Researcher: The target is the type III secretion protein SctL from Bacillota, possibly just one domain of it: MPSLYKHVAVDTASKVNIPIAEVKTAPLQLNPGDDVLEMALQIRAEALFQEKWEAAQLELAMERGRLLAEVDAERERVRAVAEREGFEAGASRAQAEAQALMLQVQESYAVLEADRVRFIEGSRQQIVDLVVTTAEHFMHEQMQRVPELLLNMVARAIQELVSRRKVCIFVNPNRVETVSAYSYLLPGTADGNEVLIRPDPSLDLESFRVEDDSGAIVASLTEHMKIMRQVQADD

The starting binder is a nanobody, numbered sequentially along its chain: QVQLQESGGGLVQAGGSLRLSCAASGSITRFNPMGWYRQAPGKQREFVAISLLSLTKYAGSVKGRFTISRDNAKNTVYLQMNSLEPEDTAVYYCNVQKGLLGYWGQGTQVTVSA

Predicted structure:
Amino acid sequence: MPSLYKHVAVDTASKVNIPIAEVKTAPLQLNPGDDVLEMALQIRAEALFQEKWEAAQLELAMERGRLLAEVDAERERVRAVAEREGFEAGASRAQAEAQALMLQVQESYAVLEADRVRFIEGSRQQIVDLVVTTAEHFMHEQMQRVPELLLNMVARAIQELVSRRKVCIFVNPNRVETVSAYSYLLPGTADGNEVLIRPDPSLDLESFRVEDDSGAIVASLTEHMKIMRQVQADD
Amino acid sequence: QVQLQESGGGLVQAGGSLRLSCAASGSITRFNPMGWYRQAPGKQREFVAISLLSLTKYAGSVKGRFTISRDNAKNTVYLQMNSLEPEDTAVYYCNVQKGLLGYWGQGTQVTVSA
């Protein structure tokens, strides 16, 4: 029991000089026993120094181990947070860029669709205008060359009338003479039906209007195309 | 042979409504345009409305007030005239186009009093 407290007296001093001679001789008057006591005290002091030194080294090792564990734990926490925040920021930025790109694509598609519609509608109108113009020129030339064509068309229109008792035929003033000269070929003239031929300056050379009590029949490419264009007109 | 019979004209006060009908007899299909034109006293005949297939078109002066409709099973075209004004007073003519031939009815009088 008492010896255990001896190492405590030198716990921290592994490099301390030990003044053994002064401690052990209340009367140290050059006695041969003084050398033995000094040696014993030195051995004990060295033992206590070694014990204290080893305890200090163990404590430092434990403290170093604890601090290293704390550093490693903190490093992992910082790494995990940084990885998560980096991933979330990258994902958010990629989402925003994808949305912006998708809006650009949608806008470009809307522009292309509008251009396509305008091109198709414009091309359709040009084709219609060419067909109408060509048909008008062809009909005009045929009517100049074959006057009987007008009469045949008038005759067919008269056959479409419900009541043929009073028939009025309107033609261009320049066609009145021609139609009148051949009026005996028209349906119903031999039967005593009333057939009148009158000028209408609003009709072109290849056009006519036939009227009776119930209504009228108009043969005019120009009028027909005007009506068809009203169906096609943009609002 | 195609006959047109217009009906439904008459006298109405301003702001009133009328419905005109035009029945076409004969071989008329949904591919033959049918429409309405009008002629006021002292004026030239003007376009009112036309129907072809699912398409309808109107003169600017009647848009939103007049509605053209068509019953292809009866070969009949209708003109619903709402919010009538004295300026709408005219003889209303029905027209059908079949090939190059335009068929016109006798017309029906519409009079809108102030």

Where does it sit?

Modeller: The binder's CDR3 and the framework just after it run along a target strand, Gly215 to Val218, while CDR2 and nearby residues meet the target's helix and tail from Ile227 onward. All structures and binding effects here are computed predictions and may be mistaken. Each step is compared with the template, the best design so far.

Researcher: What does Pro33Ala do in the binder's CDR1?

Modeller: It ranks worse. Proline rests against the target's Met228, and the alanine variant has no reliable placement. Proline's ring offers both nonpolar surface and backbone stiffness, and either may matter in this template.

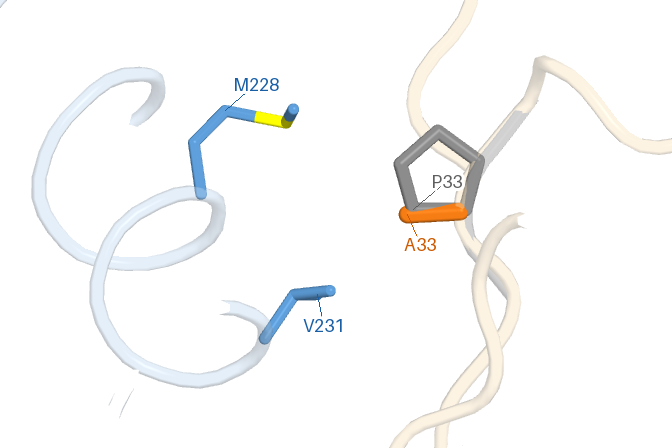
Pro33Ala, laid onto the earlier pose near the target's Met228 and Val231, with the old side chain gray, the new one orange and target residues blue. Dashes in these pictures mark polar contacts in a single prediction; the discussion ignores those that don't recur across predictions.

Researcher: And Ile50Val + Gly102Leu?

Modeller: Predicted affinity is far lower. Ile50 in CDR2 touches the target's Val231, and Gly102 in CDR3 pairs backbone to backbone with the target's Val218. The variant's position is uncertain. Valine shortens a hydrophobic contact and leucine may crowd the strand pairing, but their effects cannot be separated.

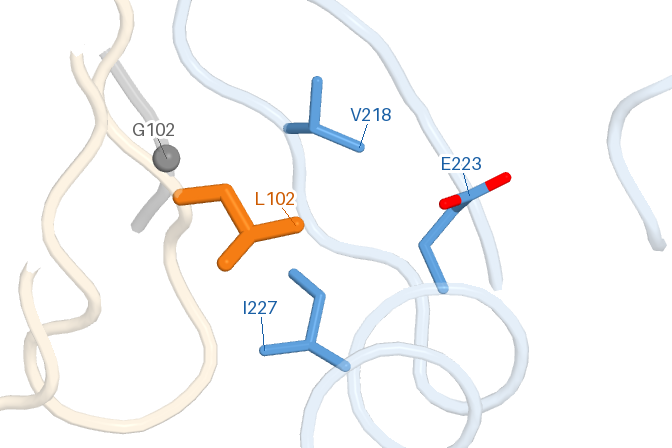
Gly102Leu beside the target's Val218, Glu223 and Ile227.

Researcher: How does Pro33Asp + Leu52Tyr fare?

Modeller: That pair ranks far worse, with no dependable pose. In the template, Pro33 meets the target's Met228, and Leu52 in CDR2 meets its Val231. A charge and a bulky phenol could each be awkward on this nonpolar patch.

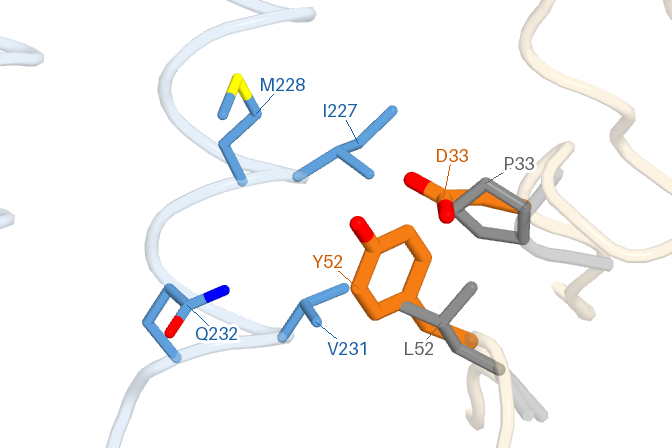
Leu52Tyr and Pro33Asp near the target's Ile227, Met228 and Val231.

Researcher: What about Lys57Ile, also in CDR2?

Modeller: Predicted affinity drops a long way. Lysine lies against the target's Val231, hydrogen-bonds to the Ala233 backbone and forms a salt bridge with Asp235. The variant cannot be placed with confidence. Isoleucine has no side-chain hydrogen-bond donor, which plausibly matters beside this polar tail.

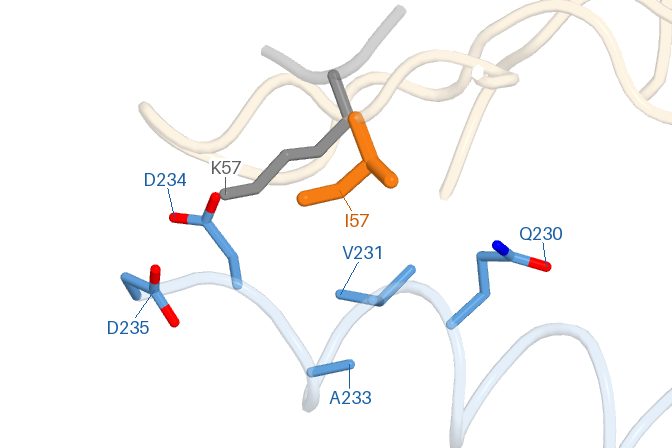
Lys57Ile with the target's Val231, Ala233 and Asp235.

Researcher: And Leu55Ile in the same loop?

Modeller: It ranks better and becomes the template. Leucine only grazes the target's Val231, whereas isoleucine settles against it. The two are equal in size, so branching closer to the backbone probably puts nonpolar surface where the valine can meet it.

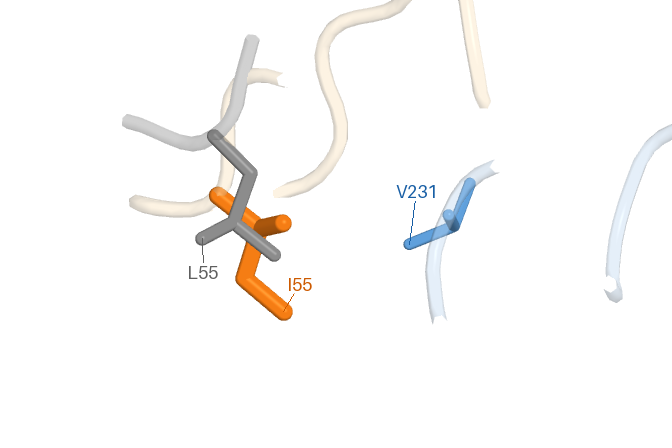
Leu55Ile next to the target's Val231.

Researcher: What happens with Phe31Leu + Gly102Arg?

Modeller: The result ranks far worse, and no trustworthy pose emerges. Phe31 in CDR1 has no lasting contact with the target, though it could support its own loop. Gly102 again gains a large side chain where it pairs with the target's Val218. Crowding would fit both variants at that position, but each includes another substitution.

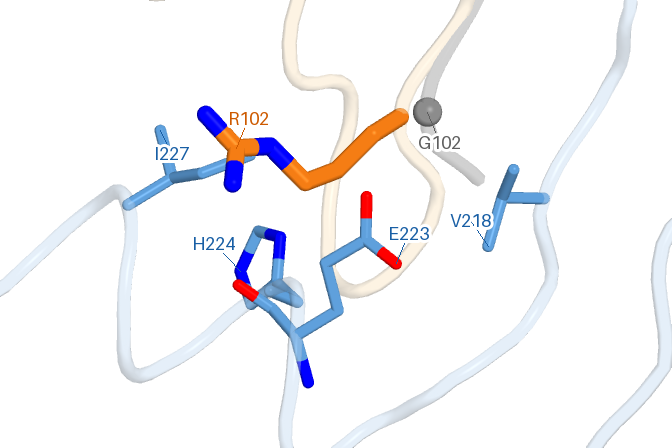
Gly102Arg, laid onto the earlier pose near the target's Val218, Glu223, His224 and Ile227.

Researcher: How about Ile50Val + Tyr103Ser?

Modeller: Predicted affinity is much lower. Ile50 touches the target's Val231, while Tyr103 in CDR3 now hydrogen-bonds to the target's Glu160 and leans on both Glu160 and Ile217. The variant's placement is unresolved. Both side chains shrink, and serine's hydroxyl probably cannot reach as far as tyrosine's, but either loss could be responsible.

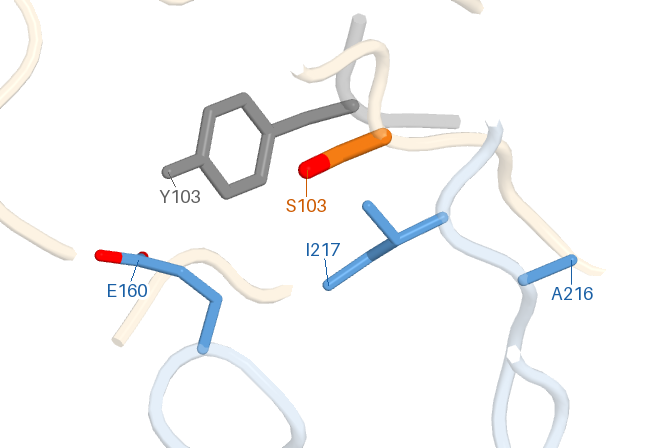
Tyr103Ser beside the target's Glu160, Ala216 and Ile217.

Researcher: What does Leu100Asp do in CDR3?

Modeller: It ranks far worse. In this template, leucine sits against the target's Met139, and with aspartate the complex has no convincing arrangement. The likely cost is putting a short, charged group, which prefers water, against a hydrophobic surface.

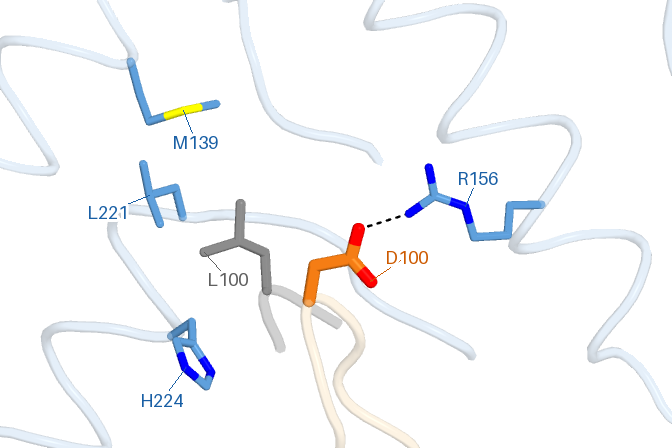
Leu100Asp among the target's Met139, Arg156, Leu221 and His224.

Researcher: And Ile50Leu + Ile55Thr + Lys57Arg?

Modeller: Together they give far lower predicted affinity. All three original side chains touch the target's Val231, and Lys57 also bonds to its Ala233 backbone. No reliable pose shows what replaces those contacts. The substitutions look mild, but they alter shape, polarity and bulk around the same valine, which may be too much at once.

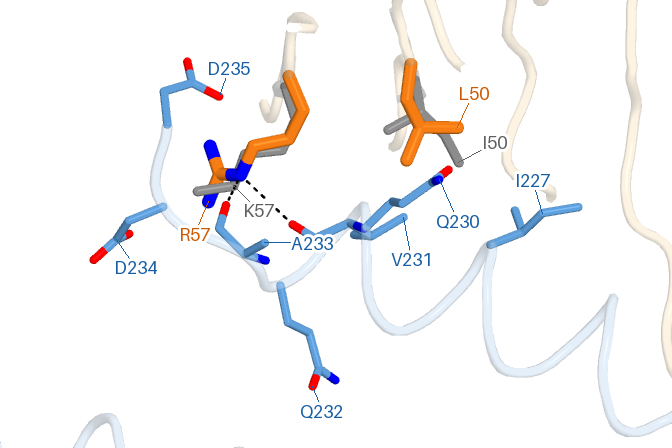
Lys57Arg and Ile50Leu near the target's Ile227, Gln230, Val231 and Ala233.

Researcher: What about Lys57Trp + Gly99Tyr + Leu101Met?

Modeller: This combination ranks far worse and leaves the binder's position uncertain. In the template, Lys57 meets the target's Val231 and Ala233. In CDR3, the Gly99 backbone bonds to the target's His224, and Leu101 covers its Ile217 and Ala219. Large rings could crowd the tail or distort CDR3, so little can be concluded about methionine.

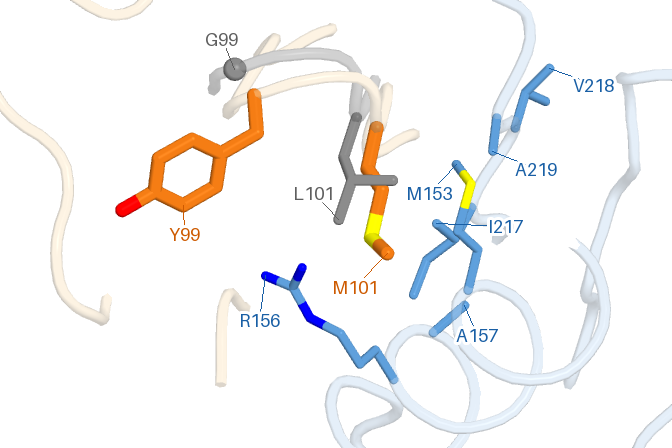
Leu101Met and Gly99Tyr near the target's Met153, Arg156, Ile217 and Ala219.

Researcher: How does Gln97Thr + Leu101Trp compare, both in CDR3?

Modeller: Its predicted affinity is lower. Tryptophan keeps leucine's contacts with the target's Ile217 and Ala219 and adds Arg156, Ala157 and Phe208. Threonine still touches the target's His224, but loses glutamine's hydrogen bond to it and the contact with Ile227. Elsewhere, the binder's Lys57 regains its salt bridge to Asp235, while Tyr103 stops leaning on Glu160. Losing glutamine may outweigh the gains, or tryptophan may be too large.

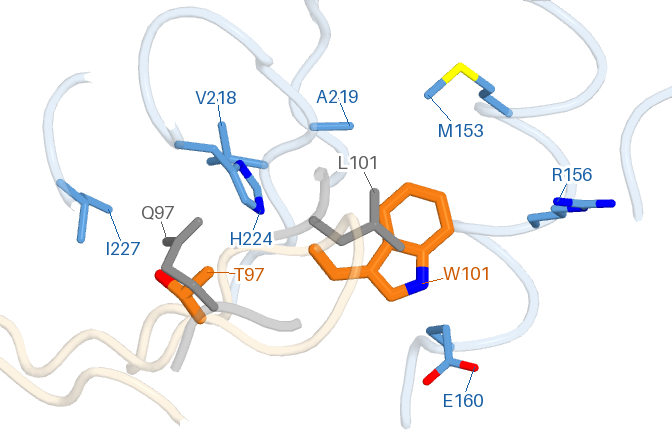
Leu101Trp and Gln97Thr with the target's Arg156, Ala219, His224 and Ile227.

Researcher: And Tyr103Gln alone?

Modeller: It ranks worse. Glutamine only brushes the target's Glu160, Ala216 and Ile217, without tyrosine's hydrogen bond or close fit. Other contacts shift: the binder's Lys98 gains a salt bridge to the target's Glu160, and Pro33 leaves the target's Met228. This suggests that polarity alone is insufficient, and that the ring both covers Ile217 and positions the hydroxyl.

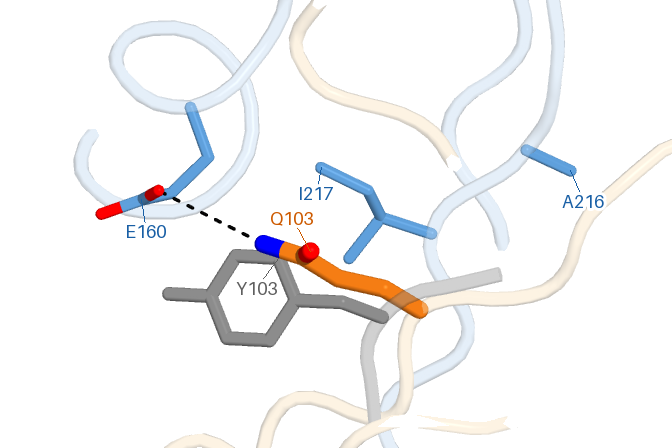
Tyr103Gln beside the target's Glu160, Ala216 and Ile217.

Researcher: What comes of Leu100Tyr + Leu101Phe?

Modeller: Predicted affinity is higher, and this becomes the template. Position 100 moves from the target's Met139 to Met153. Phenylalanine retains the target's Ile217 and Ala219 and extends to Arg156, Ala157, Glu160 and Phe208. The binder's Gln1 also gains a hydrogen bond to the target's Leu161 backbone. The rings seem to fill the space between helix and strand better than the leucines, though neither is tested alone.

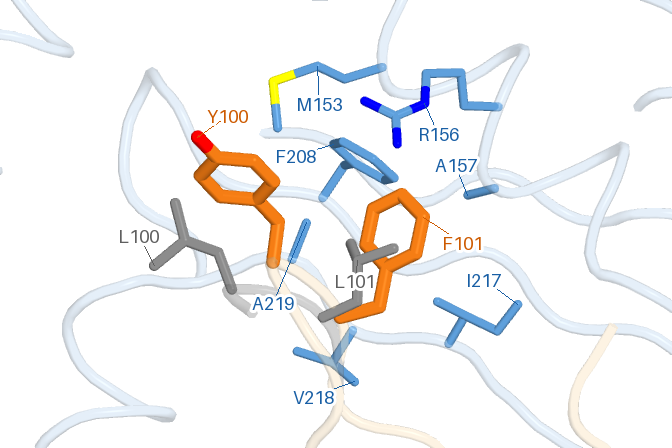
Leu101Phe and Leu100Tyr among the target's Met153, Arg156, Ala157, Phe208 and Ile217.

Researcher: And Pro33Ala + Lys57Ser + Tyr58His?

Modeller: The combination ranks better, and all three pass into the template. Alanine keeps only a faint contact with the target's Met228. Serine trades lysine's contacts with the target's Val231 and Ala233 for a hydrogen bond to the Gln230 backbone. Histidine in CDR2 skims the target's Asp234, where tyrosine had no stable contact.

Nearby, the binder's Ile50 gains the target's Ile227 and Gln230, and Thr56 bonds to Asp234, although Tyr37 loses its bond to Gln230. CDR2 appears to reseat against the target. Pro33Ala ranks worse on its own in the starting design, so its effect may depend on context, or its partners may compensate.

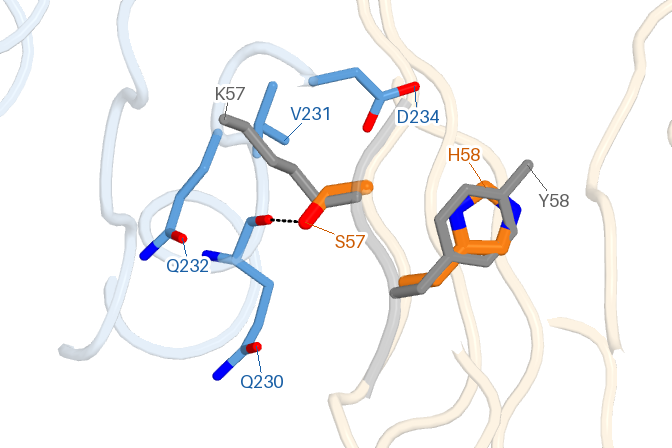
Lys57Ser and Tyr58His near the target's Gln230, Val231 and Asp234, with the old binder laid onto the new pose.

Researcher: What does Ile50Met do?

Modeller: It lowers predicted affinity sharply. Isoleucine touches the target's Ile227, Gln230 and Val231, but methionine keeps only Val231. The binder also loses Thr56's bond to the target's Asp234 and Trp104's close fit against Ala216, while picking up contacts through Gln1 and His58. A flexible, unbranched chain apparently fills this spot less well.

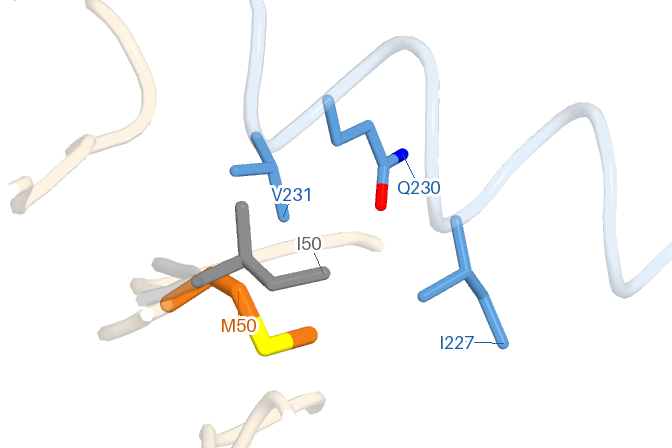
Ile50Met beside the target's Ile227, Gln230 and Val231.

Researcher: Which design is best overall?

Modeller: The one with Pro33Ala + Leu55Ile + Lys57Ser + Tyr58His + Leu100Tyr + Leu101Phe. It ranks far better than the start, although confidence in its predicted interface is only moderate.

Its sequence is: QVQLQESGGGLVQAGGSLRLSCAASGSITRFNAMGWYRQAPGKQREFVAISLLSITSHAGSVKGRFTISRDNAKNTVYLQMNSLEPEDTAVYYCNVQKGYFGYWGQGTQVTVSA

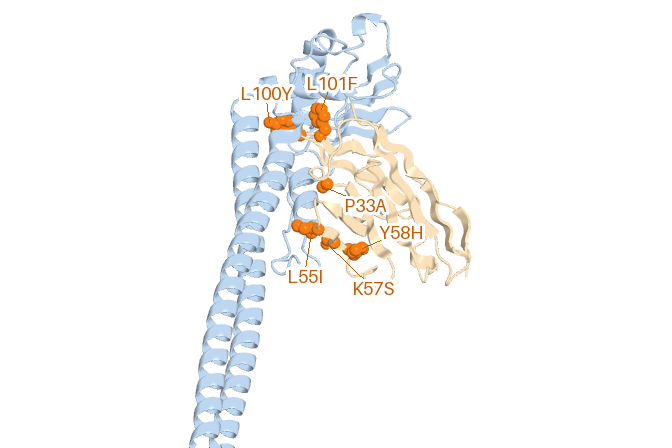
The final complex, with the target pale blue, the binder pale orange and side chains that differ from the start as orange spheres.

Researcher: So what does this target want from a binder?

Modeller: The predictions favor hydrophobic coverage on either side of a backbone pairing. The binder's Gly102 and Trp104 pair with the target's Val218 and Ala216. Beside them, Tyr100 and Phe101 together cover the target's Met139, Met153, Ala157, Ile217 and Ala219. Tyr103 supplies a ring and a hydroxyl for the target's Ile217 and Glu160, and Gln97 reaches its His224.

Around the target's Val231, they favor branched nonpolar side chains: Ile50, Leu52 and Ile55. Next to these, the binder's small polar Thr56 and Ser57 bond to the target's Asp234 and the Gln230 backbone.

They disfavor aspartate at binder position 100, isoleucine at 57, methionine at 50 and glutamine at 103. Bulk at 99 or 102, and valine or leucine at 50, also look risky, though that evidence comes only from combined substitutions.